Q: The target is a BrnT family toxin from Pseudomonadota: MKITSHPAKRQATLDNRGLDLDVDGAEAFAGRTLTLADDRHDYGEPRFQTYGFVRGRLVMVVWTPRGEARHVISMRHCHDKEARKVLPYLA

The starting minibinder is: MRELDLEELLRVARRLARRARREARALARGEGAGPLTPIRVIARTPRGRRLRVVVEPILYRRGSAKFVVVAEPRILMPSADIDRAVETLRRR

Predicted starting complex, target first:
Amino acid sequence: MKITSHPAKRQATLDNRGLDLDVDGAEAFAGRTLTLADDRHDYGEPRFQTYGFVRGRLVMVVWTPRGEARHVISMRHCHDKEARKVLPYLA
Amino acid sequence: MRELDLEELLRVARRLARRARREARALARGEGAGPLTPIRVIARTPRGRRLRVVVEPILYRRGSAKFVVVAEPRILMPSADIDRAVETLRRR
């Protein structure tokens, strides 16, 4: 699976959160996942939120299809309340 | 990883689609959730290719579902029509 990201955002996310949008994004997409659409705004492109695991911790990945790749826009760890809502889908 | 021909993949994908649509409606109503696992298989095409395929459901807040089919290197745009999306692999 091909993953891309904006280089400046990739570096900032690594520096601020310890998450690599490309490397950790690939891991998050490879395992058990739940994907929700975010269609509340017109972003000019479709946007999706994928919940998955990186090094055993639940993350949420924001991405959009671009060409033949998933373009990862952002990623963060999930708080406990969010995790409790998502985990039943990942069982 | 399980290996399927396209007809087997279509049957499994149709089952996932029914479950995903049910879960999307439940999500829209604020109801409890059950497991919703993406399909991850090796698909055999009629042309003899073996493709790593993922069928990933996408849930919409209004209670509908669409599906992304990833067959390296391609990602198909989200579609509500699981049959059409899987049929594109026949020519791979």
């Amino acid at each position: 699976m091909k993953i891309t990201s904006h280089p400046a955002k990739r570096q900032a996310t690594l520096d601020n959160r310890g998450l690599d949008l490309d490397v950790d994004g690939a891991e998050a997409f490879a395992g058990r996942t739940l994907t929700l659409a975010d269609d509340r705004h017109d972003y000019g492109e479709p946007r999706f939120q994928t919940y998955g695991f990186v090094r055993g911790r639940l993350v949420m990945v924001v991405w959009t299809p671009r060409g033949e790749a998933r373009h990862v826009i952002s990623m963060r760890h999930c708080h406990d309340k969010e995790a409790r809502k998502v985990l039943p889908y990942l069982a | 990883m399980r290996e399927l021909d396209l007809e087997e993949l279509l049957r499994v994908a149709r089952r996932l689609a029914r479950r995903a649509r049910r879960e999307a409606r439940a999500l829209a109503r604020g109801e409890g959730a059950g497991p919703l696992t993406p399909i991850r298989v090796i698909a055999r095409t009629p042309r003899g290719r073996r493709l790593r395929v993922v069928v990933e459901p996408i849930l919409y807040r209004r209670g509908s579902a669409k599906f992304v089919v990833v067959a390296e290197p391609r990602i198909l745009m989200p579609s509500a029509d699981i049959d059409r999306a899987v049929e594109t692999l026949r020519r791979r």

A: All structures and effects here come from computer predictions, with nothing measured in a lab.

Q: What does P38G do in the binder?

A: It is predicted to impair binding. This loop proline only grazes target T33. Glycine keeps no steady contact, and binder M77 leaves target P65. Proline's rigidity may help hold the loop in place.

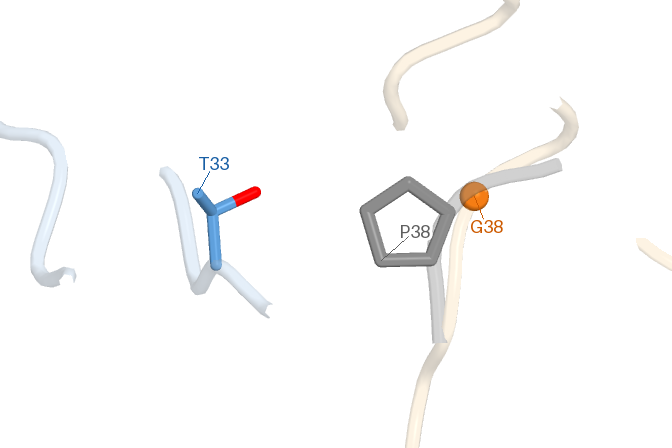
P38G beside target T33, with the old side chain gray, the new one orange and target residues blue. The close-ups each come from a single predicted structure, whose polar contacts are dashed; only those that persist from model to model count as bonds in the text.

Q: What about I75Y, in the fourth strand?

A: Predicted binding is greatly impaired. Isoleucine rests against target E68, A69 and R70. Tyrosine keeps E68 and reaches P65 but loses the other two, suggesting that its ring fits poorly.

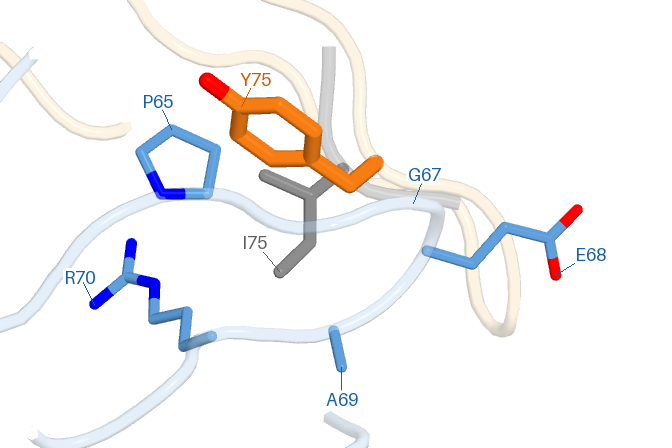
I75Y with target P65, E68, A69 and R70.

Q: And two loop mutations together, L36Q and R61H?

A: The pair is predicted to impair binding severely. Binder L36 has a backbone hydrogen bond to target Y89, and binder R61 a salt bridge to target D39. The mutant cannot be placed reliably, and neither mutation can be blamed alone.

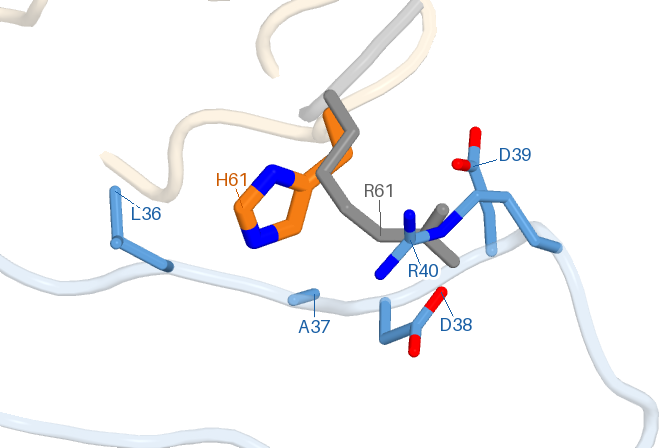
R61H near target D39 and R40.

Q: How does L59F fare, in the second strand?

A: It sharply impairs predicted binding. Leucine lies against target L36 and makes backbone hydrogen bonds with target T35 and A37. Phenylalanine keeps these and adds target L34, while binder R74 stops packing against target E68. Ring bulk may strain the fit, though the contacts hardly explain so large a drop.

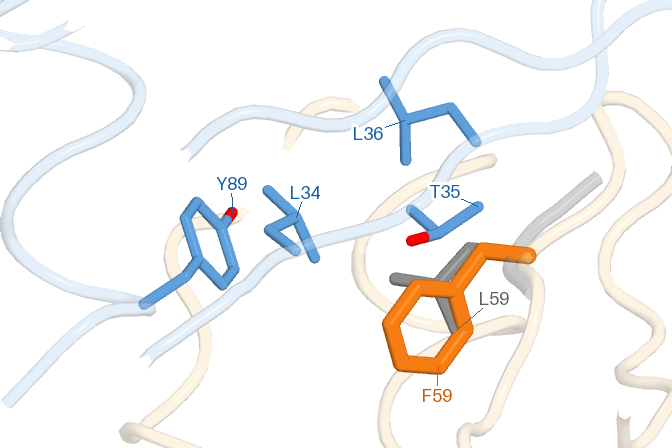
L59F with target L34, T35, L36 and Y89.

Q: And L59Y?

A: This is also expected to impair binding greatly. No trustworthy arrangement emerges to compare with leucine's, but both results suggest that aromatic rings suit this position poorly.

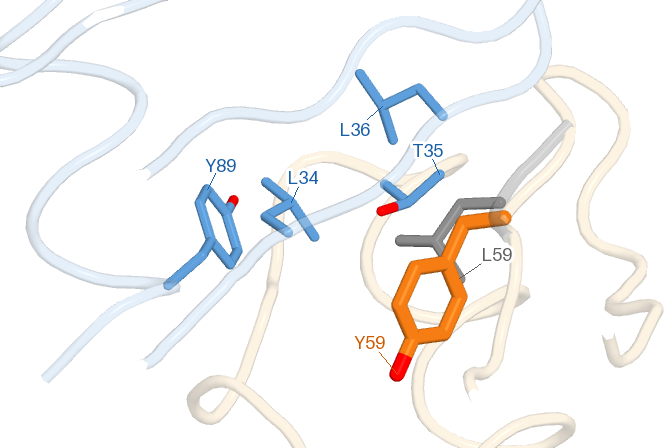
L59Y with target L34, T35, L36 and Y89.

Q: What happens with E23V, in the first helix?

A: Binding is predicted to improve, and this design becomes the template for further mutations. Glutamate only brushes target Y89, whereas valine packs against it, plausibly because a nonpolar side chain better suits the ring. Binder E72 also gains a hydrogen bond to the backbone of target M1.

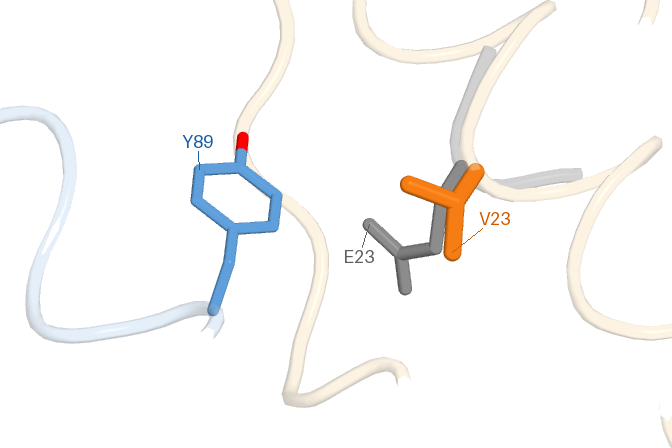
E23V beside target Y89.

Q: What about adding L27I and E72D?

A: Together they improve predicted binding, and both join the template. Helix position 27 still meets target Y89, and loop position 72 still bonds to the backbone of target M1. These unchanged contacts reveal neither the cause nor which mutation matters.

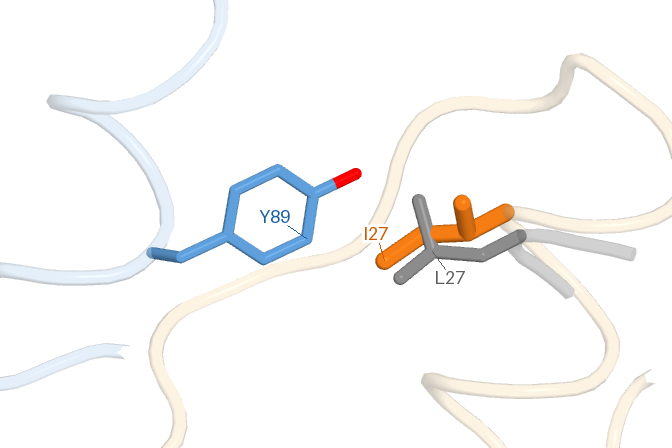
L27I beside target Y89.

Q: And P78I, in the fourth strand?

A: It is predicted to improve binding and is carried forward. Position 78 trades target F48 for P65, and binder V68 gains target W63, although binder I75 and M77 lose some packing. Replacing proline may let the strand settle more comfortably.

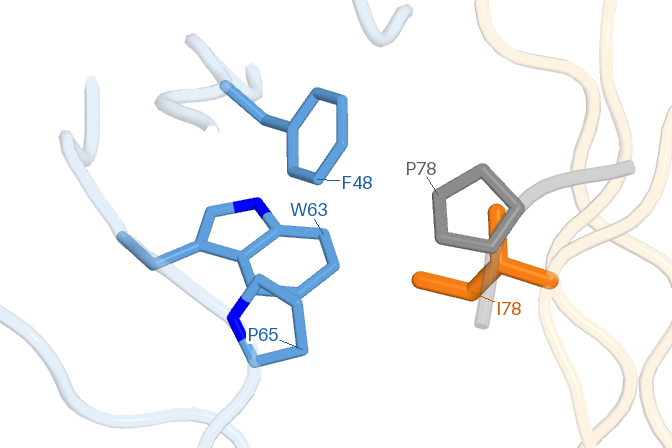
P78I with target F48, W63 and P65.

Q: What does E56N do, in the second strand?

A: It impairs modelled binding. Glutamate forms a salt bridge with target R70, while neutral asparagine merely skims target T33 and T35. Binder V68 and V70 also lose contacts, but the missing charge pair is the likeliest cause.

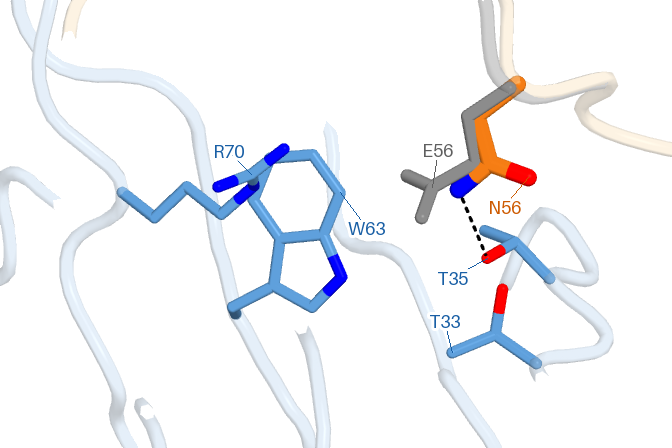
E56N with target T33, T35, W63 and R70.

Q: How about I58V, on the same strand?

A: Predicted binding is about the same, so the template stays. Valine, one carbon smaller, still reaches target T35, A37 and F48, which seems sufficient even though binder V68 loses target W63.

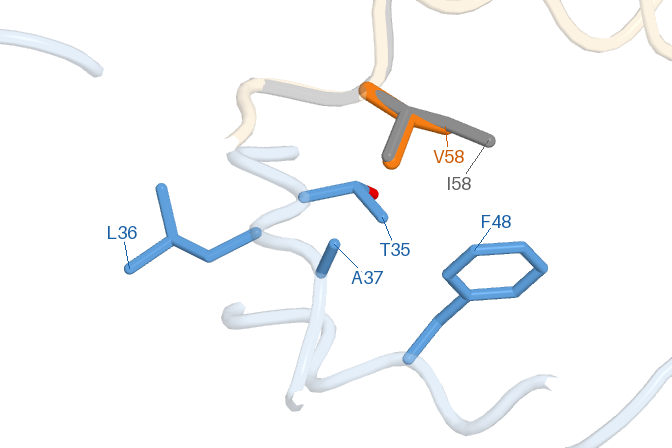
I58V with target T35, A37 and F48.

Q: And G34I, in a loop, combined with L59M?

A: A large impairment of binding is predicted. Methionine keeps the backbone bonds but loses leucine's packing against target L36, while position 34 stays peripheral. Binder V23 and L36 lose target Y89, and binder P35 loses target A91. Either mutation, or both, could be responsible.

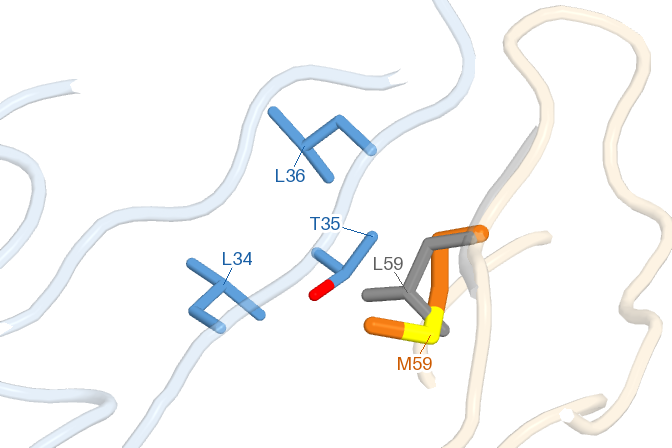
L59M with target L34, T35 and L36.

Q: What about L59T alone?

A: Threonine is predicted to impair binding. The backbone bonds to target T35 and A37 survive, but packing against target L36 disappears, probably because this side chain is shorter and more polar than leucine.

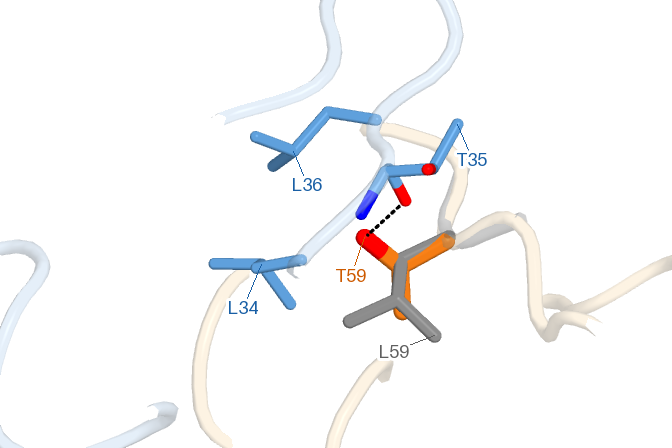
L59T with target L34, T35 and L36.

Q: And G34F alone?

A: Computed binding is impaired. Both residues make only glancing contact with target P88 and Y89, so the contacts offer no explanation. The loop may prefer a small residue here.

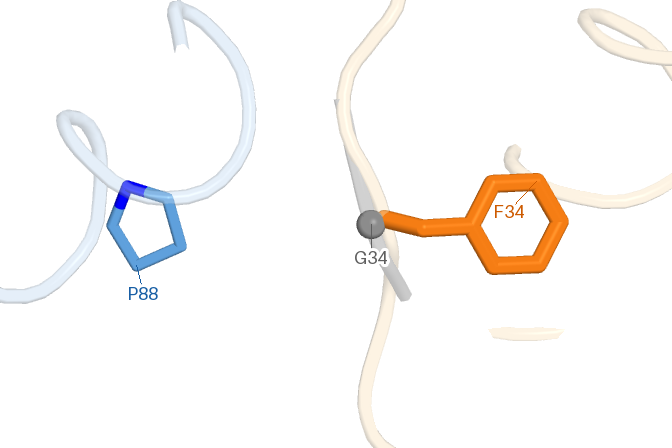
G34F beside target P88.

Q: What does reversing a charge with R61D do?

A: Little change in binding is predicted, and the template keeps arginine. Arginine pairs with target D39 but sits near the positive target R40. Aspartate pairs with that arginine but sits near the negative D39. Each has one attraction and one repulsion, which may explain the tie.

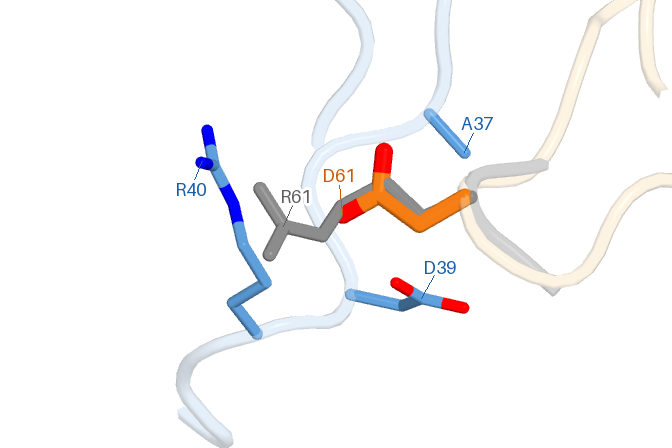
R61D with target D39 and R40.

Q: How do I27F and G34S fare together?

A: They leave predicted binding roughly level, and neither is kept. Position 27 shifts from target Y89 to target L36, while serine, like glycine, hardly meets target P88 and Y89. Extra packing by binder A33, I58 and L59 brings no evident net benefit.

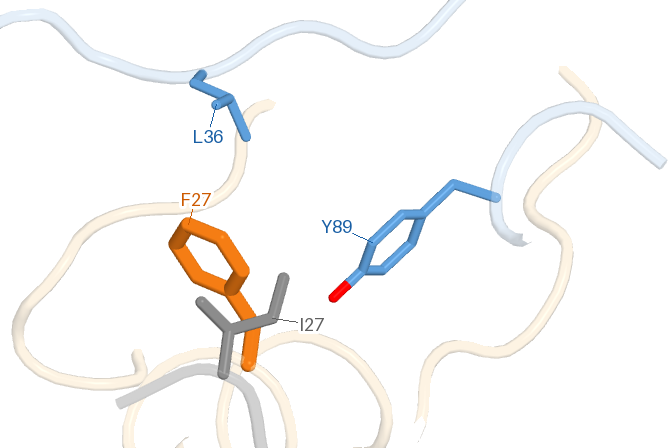
I27F with target L36 and Y89.

Q: What about the loop mutation T37F?

A: Binding is expected to stay much the same, so the template stands. Threonine grazes target A91, while phenylalanine lies against target R32, L90 and A91. Binder V68 loses target W63, and the broader loop contact yields no clear advantage.

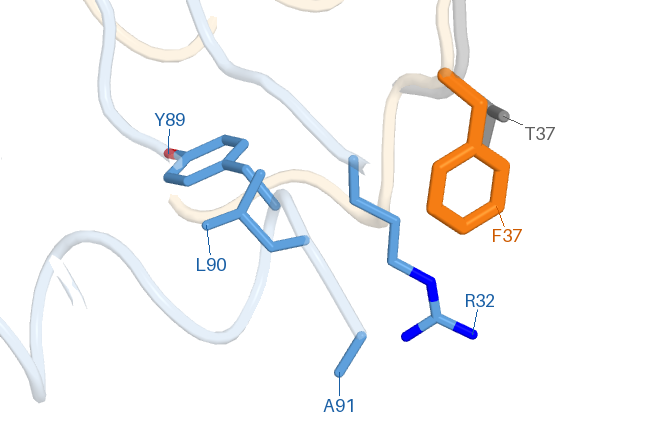
T37F with target R32, L90 and A91.

Q: And binder L36D with R40E?

A: This design is predicted to impair binding heavily. Aspartate keeps the backbone bond to target Y89. Binder R40, in the first strand, donates hydrogen bonds to the backbone of target F29 and G31 and rests on A30, whereas glutamate holds no lasting contact. That points toward R40E, though its effect is not isolated.

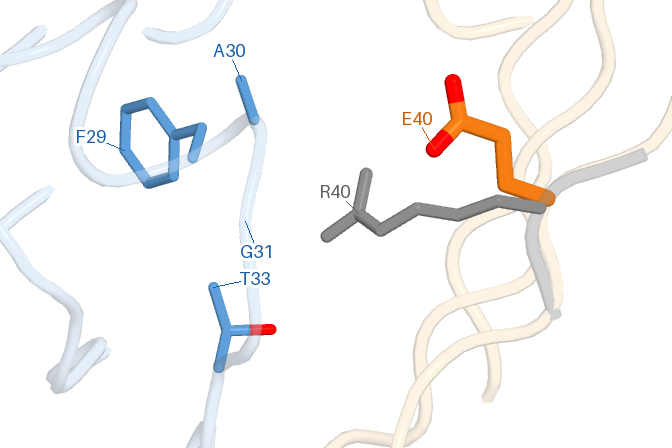
R40E with target F29, A30 and G31.

Q: What does I58L do?

A: It makes little difference to predicted binding and is not adopted. Leucine retains target T35 and F48 and exchanges A37 for W63, apparently an equivalent fit.

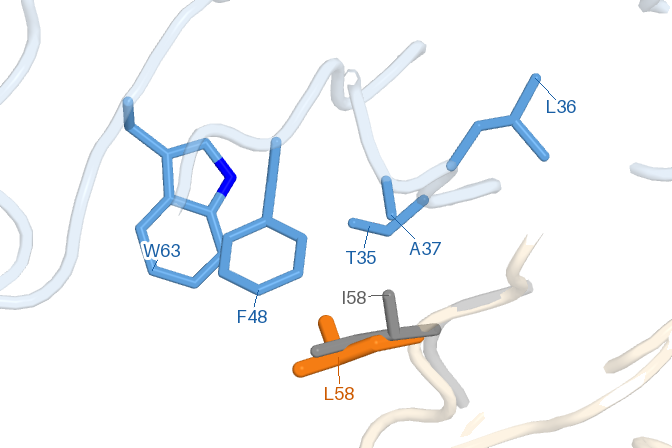
I58L with target T35, A37, F48 and W63.

Q: And I58Y?

A: Modelled binding is strongly impaired. Tyrosine also exchanges target A37 for W63, meeting the same residues as leucine, so its partners alone do not explain the drop. Its large ring or polar hydroxyl may be hard to accommodate.

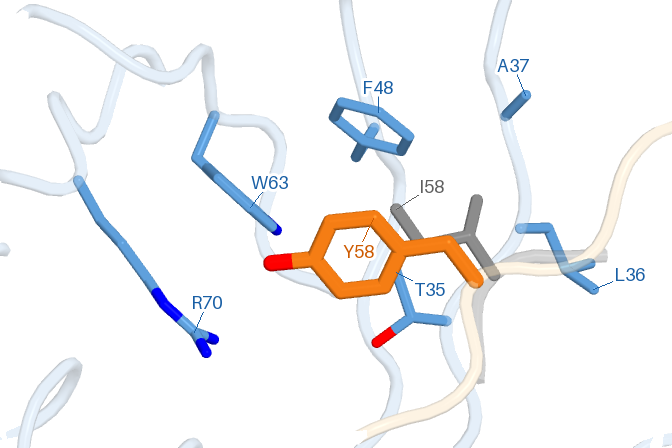
I58Y with target T35, A37, F48 and W63.

Q: Which design is best overall?

A: The template carrying E23V, L27I, E72D and P78I. Its interface is confidently modelled, and it is predicted to bind far better than the start: MRELDLEELLRVARRLARRARRVARAIARGEGAGPLTPIRVIARTPRGRRLRVVVEPILYRRGSAKFVVVADPRILMISADIDRAVETLRRR

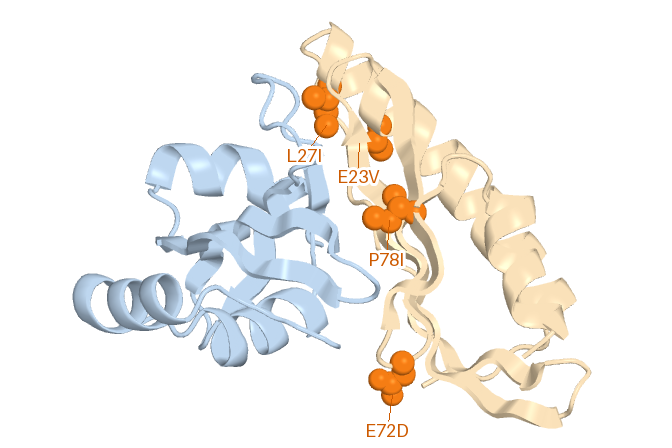
The final complex, with the target pale blue, the binder pale orange and side chains that differ from the start as orange spheres.

Q: What does this target want from a binder?

A: The predictions favor a binder strand that pairs with the backbone of target T35 and A37. On it, they favor glutamate at 56 facing target R70, isoleucine, valine or leucine at 58 against target F48, and leucine at 59 against target L36.

Around that strand, they favor valine at 23 against target Y89, isoleucine at 27 together with aspartate at 72, and isoleucines at 75 and 78 near target E68 and P65. Binder R40 appears worth keeping for its bonds to the target backbone, while position 61 accepts arginine or aspartate.

They disfavor tyrosine at 58, 59 or 75, phenylalanine at 34 or 59, threonine at 59, asparagine at 56 and glycine at 38.